A tryptophan on a strand of the target, a chalcone isomerase-like protein from Shimia, is the most distinctive residue of this binding site. Around it lie other aromatic and aliphatic side chains, a helix and several arginines. The binder is a 70-residue miniprotein, examined here as a ranked series of mutants, each made from the best design so far and compared with it. All structures and binding effects are model predictions, and experiments might show something different.

Target sequence: MQTRLPIRGRMLIMTLSLLLPVAFAAKAKADVAPEVRTVVSQPAELGEGAFRWLGFKVYDAQLFTPGGRGFDWDRPFALQLDYARKVRSEILLRASMDELERMEGARADHGEIRAKLTQCLRDVRPGDRVVSAPRGANTLDFWVNGSKTCRLQHAGIRDRYMAIWLSEDARDQALARQLRGAAG

Starting binder sequence: MFNETAEALGLDMEEKKIAAKNLEKLAAKNGVDLTIELDEDGKAKLYYVQDDRTKKILKRLMSFMIVYKE

The predicted pose of the binder on its target:
């Protein structure tokens, strides 16, 4: 439990409680990355959360849907990761393939998926924004800091890759529920 | 591996000490007696019983995709 001597941070928030709603609401609606607008009409945040490794935040995550409406695999959505630390692409790739195998078991096409992800995943640094979004069931587009860096085409890749964050089989179910707009 | 992931995330010495303590706590909660020693260069040496069950548990706990819970 990160008892988060964050109680002190929350105490500060409680001290300013009469002002909290205004500041939070104004900040939450301000900016949607341009690349999200290219794949989601009227994009709004459906949910958000953070990923940590052994207590250290690695990224903040946001899921965008049309109008902020509930998650649907067959409708447009975009996942935005804002990295808080450097992460080498080798770790991103290993983690991705480990989760894919855990969720669906070993499959004959995992070597091909690995090769394609190797060409899409980049080293990231603190402050980097990475957006991934499906373009139908078999295509994922990736952007880094607004620049489109990759289009990955592979059978079923939307459901298979995005499941890492969004499915009932996601390792971090609290994050998955937060991203889908549910209380975690 | 702890060292590889800590380096890939750019943890400094104090952050490595915190991560190591967190891993020891997670190991204990899972019935694994783990001791971690950090040398002067921040490289961790992990001491634990070398059996398949313990190795599997520690691999899971050190996985990049696991969320640390309080």
């Amino acid at each position: 439990m990160q008892t988060r001597l964050p109680i002190r941070g929350r105490m500060l928030i409680m001290t300013l409680s009469l002002l909290l709603p205004v500041a939070f609401a104004a900040k939450a609606k301000a900016d949607v990355a341009p690349e999200v607008r290219t794949v989601v009409s009227q994009p709004a945040e459906l949910g958000e959360g953070a990923f940590r490794w052994l207590g250290f935040k690695v990224y903040d995550a946001q899921l965008f849907t049309p109008g902020g409406r509930g998650f649907d695999w067959d409708r447009p959505f975009a996942l935005q990761l804002d990295y808080a630390r450097k992460v080498r692409s080798e770790i991103l790739l290993r983690a991705s393939m480990d989760e894919l195998e855990r969720m669906e078991g070993a499959r004959a096409d995992h070597g091909e998926i690995r090769a394609k992800l190797t060409q899409c995943l980049r080293d990231v640094r603190p402050g980097d924004r990475v957006v991934s979004a499906p373009r139908g069931a078999n295509t994922l587009d990736f952007w880094v800091n607004g620049s489109k860096t990759c289009r990955l085409q592979h059978a079923g890749i939307r459901d298979r890759y995005m499941a890492i964050w969004l499915s009932e089989d996601a390792r971090d179910q609290a994050l998955a529920r937060q991203l889908r707009g549910a209380a975690g | 591996m702890f060292n590889e992931t800590a380096e890939a995330l750019g943890l400094d010495m104090e952050e490595k000490k915190i991560a190591a303590k967190n891993l020891e706590k997670l190991a204990a909660k899972n019935g694994v007696d783990l001791t971690i020693e950090l040398d002067e260069d921040g490289k961790a040496k992990l001491y634990y019983v070398q059996d398949d069950r313990t190795k599997k548990i520690l691999k899971r706990l050190m996985s990049f995709m696991i969320v640390y819970k309080e």

In the starting design, binder residues F2, T5, L9 and F64 gather around that tryptophan, target W53. The binder's second helix lies against target L54 and F56, while its E4 and E15 form salt bridges with target R94 and R85, respectively.

The first mutant combines A6I and L9F, and the predicted verdict is a loss. Both swaps enlarge side chains in the binder's first helix. I6 rests against target W53, which alanine only grazes, and F9 retains the leucine's contacts with target W53, V58, R85 and V87. Binder F64, however, loses W53, suggesting that the added bulk displaces an existing partner of the tryptophan.

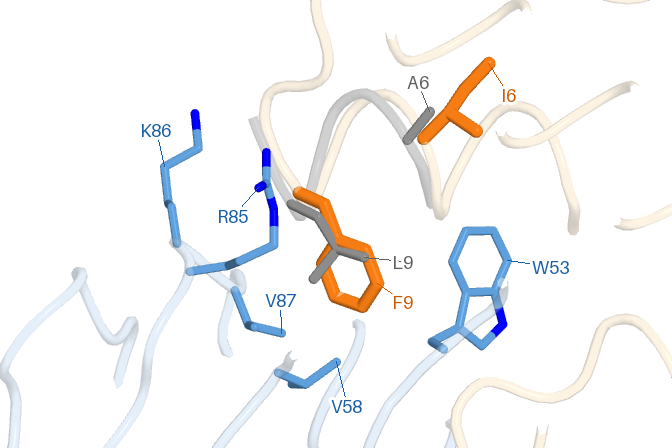
A6I and L9F beside target W53, V58, R85 and V87, with old side chains in gray, new ones in orange and target residues in blue. Throughout, dashed lines are the polar contacts of just the one model drawn; the text counts only contacts that most of the models share.

L11I with M62Q probably impairs binding, according to the model. Binder loop position 11 exchanges its contact with target F56 for one with R85, while position 62, in the third helix, keeps its backbone hydrogen bond to target W53. Binder F64 again parts from W53. Reduced packing on the target's aromatic rings may explain the result, though neither swap can be singled out.

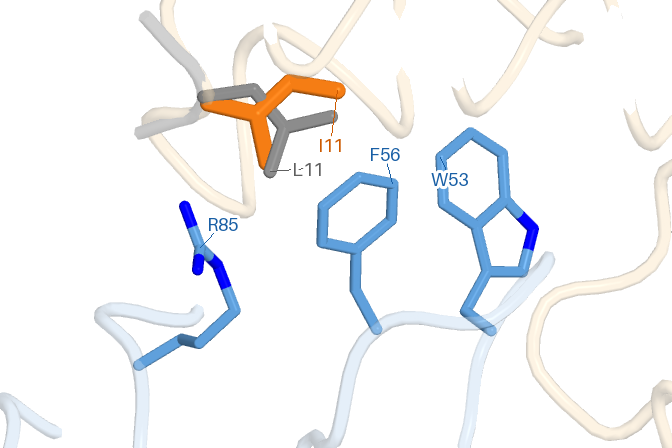
L11I with target W53, F56 and R85.

R60W is predicted to be binding-neutral. The arginine in the binder's third helix scarcely reaches target R171, whereas tryptophan lies against it. That extra contact brings no evident benefit, and the starting design stays in place.

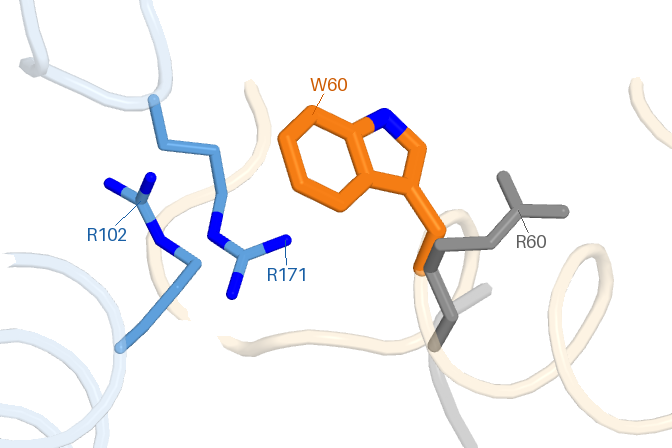
R60W near target R102 and R171.

The A8G swap helps predicted binding and is carried forward. Alanine in the binder's first helix touches target I91; glycine gives this up and forms a hydrogen bond between its own backbone and that of target R88. Binder T5 also gains a hydrogen bond to target R94, and binder L9 settles against target R85. Removing the methyl group plausibly lets the helix approach more closely.

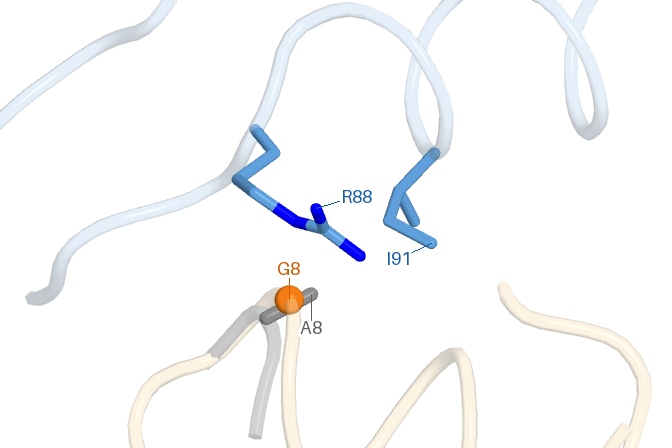
A8G with target R88 and I91.

For the binder carrying E4P and A19S, modelled association is strongly disfavored relative to the best design so far. Beforehand, binder E4 meets target I91 and R94, and A19, in the second helix, sits against target L54 and F56. The mutant cannot be placed reliably, so its contacts are unknown. Proline may disturb the first helix, and serine brings a polar group to a hydrophobic patch; either could contribute.

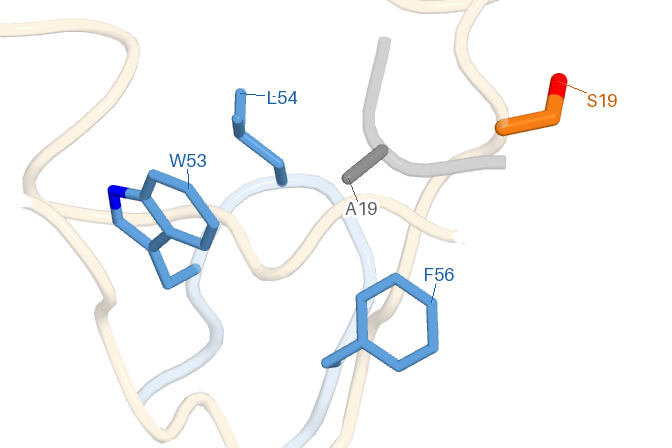
A19S laid onto the earlier design's pose, with target W53, L54 and F56.

Next come L11F and R60D. The computed verdict is a gain, and both swaps are kept. Where binder L11 reaches only target F56, the larger phenylalanine spans W53, F56 and R85, although binder A19 loses its contact with F56. At binder position 60, an arginine that now lies near the like-charged target R171 gives way to an aspartate that forms a salt bridge with it. Both changes make chemical sense, and this mutant does not separate them.

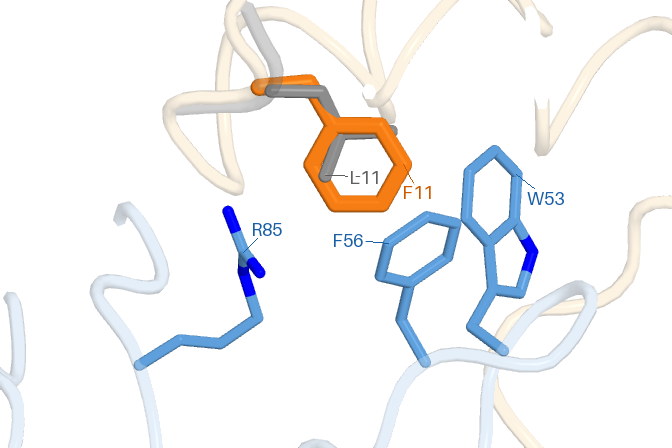
L11F among target W53, F56 and R85.

T5I with D60R probably makes no difference to modelled binding, and neither is retained. In the first helix, binder I5 stays on target W53 but lacks the hydroxyl that bonds to target R94. Restoring binder R60 removes the salt bridge to target R171, while binder S63 gains a backbone hydrogen bond to W53. The bridge thus seems dispensable here, which hints that F11 supplies much of the preceding gain.

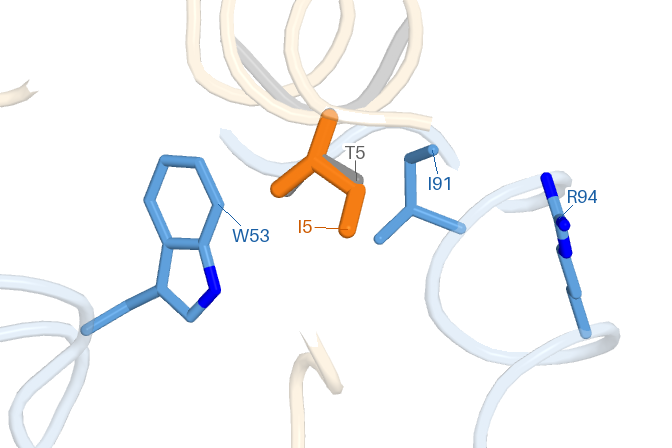
T5I with target W53, I91 and R94.

F2D with E4L is a large predicted loss for binding. Binder F2, early in the first helix, covers target W53 and L54; aspartate leaves both and pairs with target R94. Binder L4 touches that arginine but cannot keep the glutamate's salt bridge. Since R94 still has an acidic partner, the missing aromatic ring is a plausible cause, although the swaps are not tested apart. A new backbone hydrogen bond from binder S63 to W53 does not compensate.

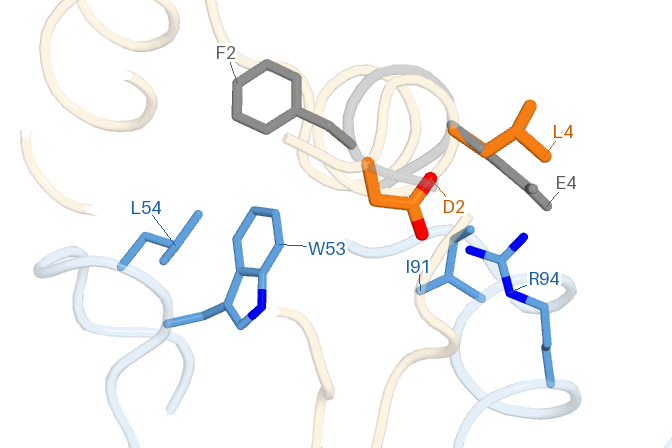
F2D and E4L with target W53, L54, I91 and R94.

The combined G8W and V67E change hurts predicted binding. Binder W8 spreads over target R88, E90, I91 and R94, and binder T5 gains I91, but the backbone bond to R88 disappears along with the other contacts that accompany glycine. In the binder's tail, V67 rests on target D172, and glutamate puts a like charge beside it. A helix held farther away and charge repulsion could each outweigh the added packing.

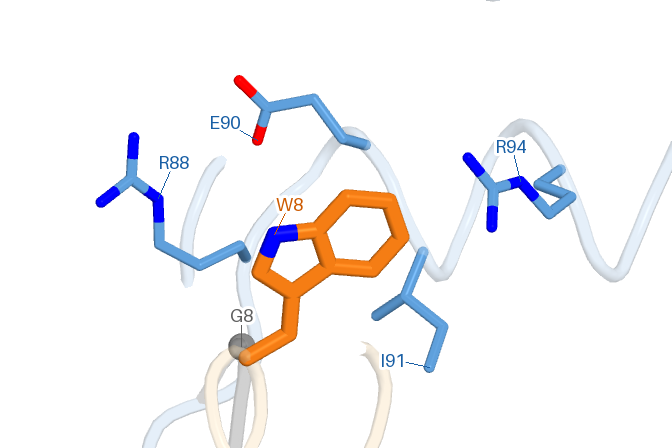
G8W with target R88, E90, I91 and R94.

For the binder carrying A6M and I66A, computed association is favored, making it the best design so far. Binder M6 lies against target W53, and unlike in the A6I and L9F mutant, binder F64 stays there too, perhaps because methionine is flexible. In the tail, A66 gives up the isoleucine's packing on target R171 and only brushes F51, R52 and R171. The backbone bond to W53 passes from binder M62 to S63, which releases R171, and binder A19 loses target L54. Either the new packing or a resettled tail could account for the gain.

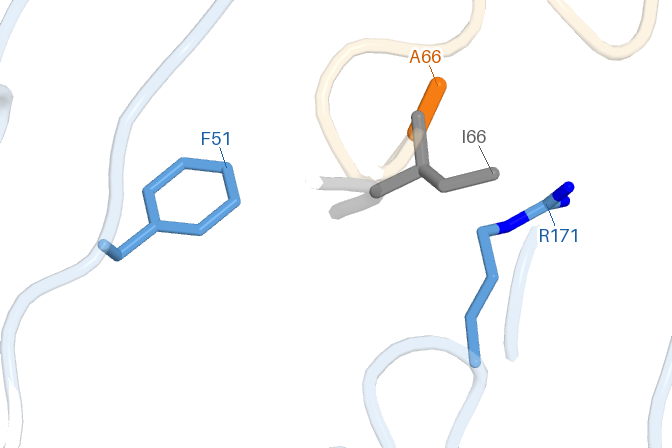
I66A with target F51 and R171.

For T5I with N22R, the predicted verdict is neutral. Binder I5 again keeps target W53 and loses the bond to R94. In the second helix, R22 bonds to the backbone of target L54 just as asparagine does. Binder F2 and L23 lose their packing on L54 while M62 regains its bond to W53, apparently with little net effect.

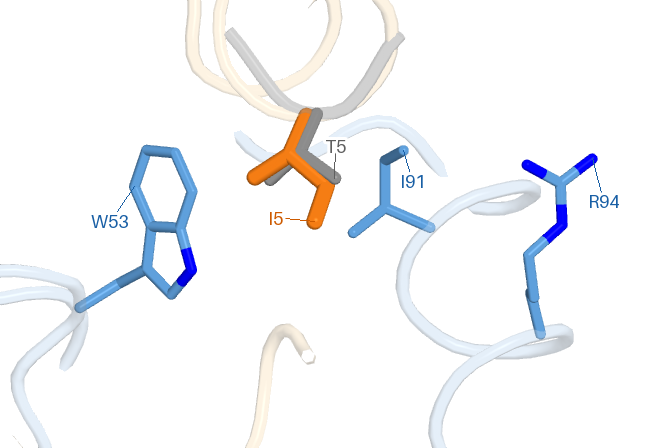
T5I beside target W53, I91 and R94.

E4D probably leaves computed binding unchanged. The shorter aspartate still forms the salt bridge from the binder's first helix to target R94, so either acid appears to serve. The design keeps E4.

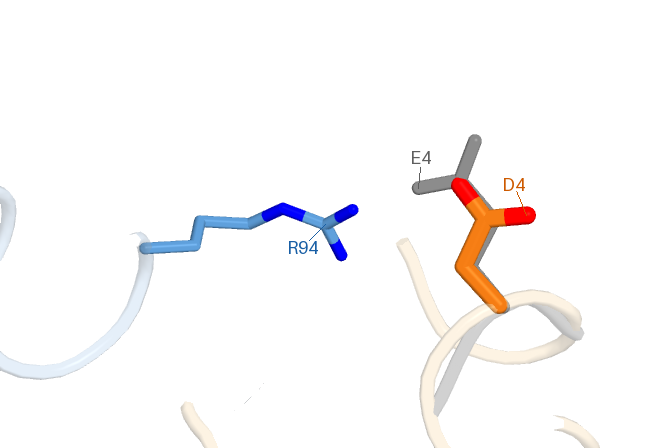
E4D with target R94.

E7K with D60L is a predicted loss for binding. Binder E7, in the first helix, lies just within reach of target K86, whereas lysine has no lasting target contact. Binder L60 touches target R171 but cannot form the aspartate's salt bridge. Because losing that bridge is tolerated in the D60R mutant, the charge reversal near K86 may matter, but the contacts do not settle the cause.

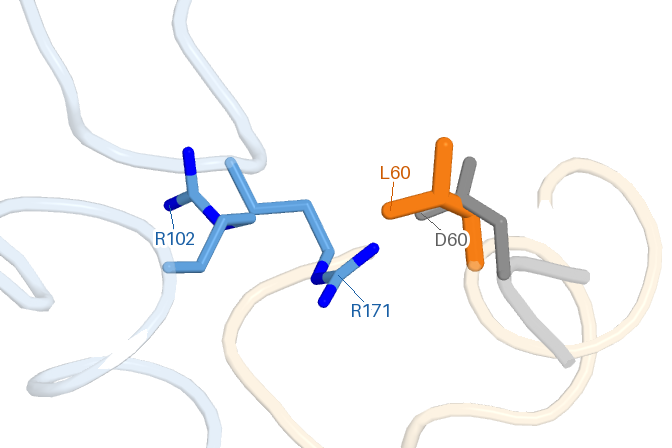
D60L near target R102 and R171.

Together, G8W and Y68I hurt modelled binding severely. This time binder W8 keeps the backbone bond to target R88 while contacting R88, E90 and I91, so a broken bond cannot explain both tryptophan mutants. In the tail, binder Y68 covers target L54 and G55, and isoleucine finds no stable partner. Losing that flat ring may be costly, though its share is not isolated.

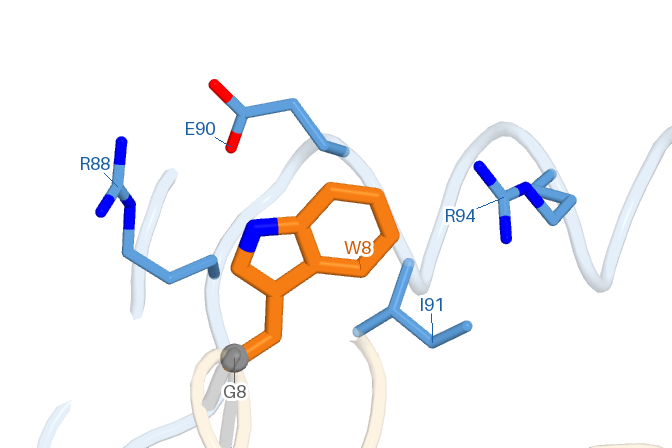
G8W beside target R88, E90, I91 and R94.

For the binder carrying L23P, predicted association is strongly disfavored relative to the best design so far. Binder L23 leans on target L54, and the mutant yields no dependable bound arrangement. Proline shortens the hydrophobic side chain and lacks the amide hydrogen needed within a helix, so it likely disrupts the second helix as well as this contact.

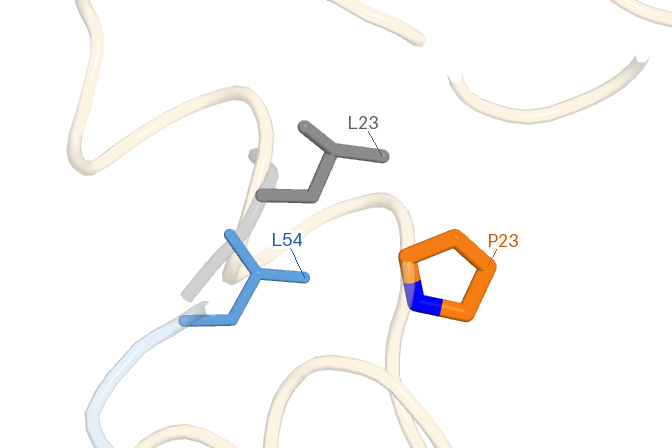
L23P laid onto the earlier design's pose, with target L54.

F11M receives a neutral verdict from the model, and F11 stays. Methionine in this binder loop still reaches target W53 and F56, although contact with target R85 goes, as does the backbone bond from binder S63 to W53. Spanning the two rings seems to matter more than being aromatic, consistent with leucine reaching only one and isoleucine neither.

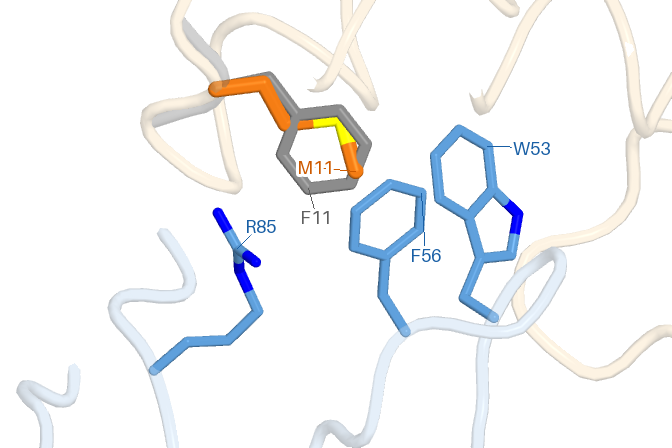
F11M with target W53, F56 and R85.

L26M is expected to make no difference to binding. Both side chains at this position in the binder's second helix only graze target L54, so the conservative swap alters little at the interface.

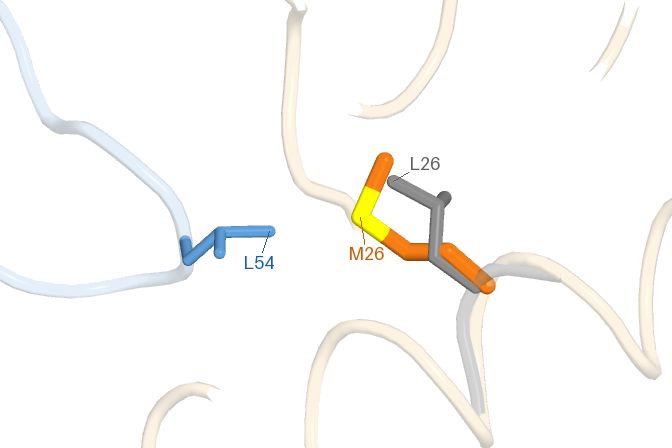
L26M near target L54.

T5I with D12S is binding-neutral in the prediction. Binder I5 once more holds target W53 without bonding to R94, and loop position 12 makes no persistent target contact as either residue. Binder L9 slips off W53 without apparent cost. With every T5I mutant ranking level, the threonine's hydrogen bond appears optional.

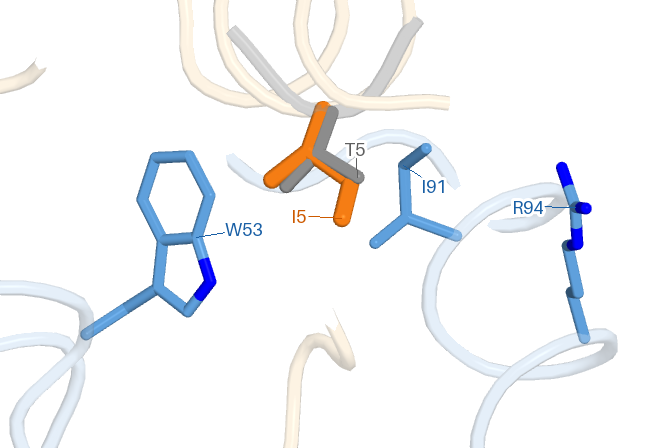
T5I shown with target W53, I91 and R94.

The best design overall carries A6M, A8G, L11F, R60D and I66A. Its predicted binding ranks far above that of the start, and its interface is modelled with confidence.

Final binder sequence: MFNETMEGLGFDMEEKKIAAKNLEKLAAKNGVDLTIELDEDGKAKLYYVQDDRTKKILKDLMSFMAVYKE

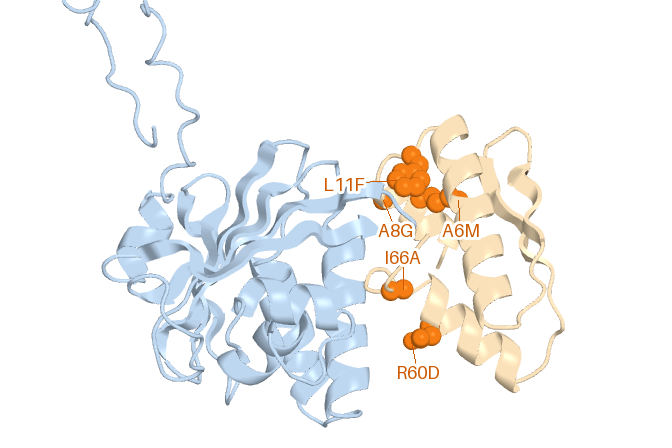
The whole final complex, with the target in pale blue, the binder in pale orange and side chains that differ from the start as orange spheres.

The predictions favor a binder that encloses target W53, L54 and F56 in hydrophobic side chains. Binder F2, M6, L9, F11 and F64 surround the tryptophan, with I18 on F56 and L23 and Y68 on L54. Position 11 accepts phenylalanine or methionine, and position 5 threonine or isoleucine. Rings at positions 2 and 68 appear worth keeping, although that evidence comes from paired swaps. At position 8, glycine is preferred to alanine, apparently for a close approach to target R88.

Around this core, binder E4, E15 and D60 pair with target R94, R85 and R171, respectively. Either acid suits position 4, E15 is untested, and the bridge from position 60 seems less important than the packing. The predictions argue against proline in the contacting helices and, less directly, against extra bulk at positions 8 and 9, polar replacements on the hydrophobic patch, and like charges near target D172 or K86.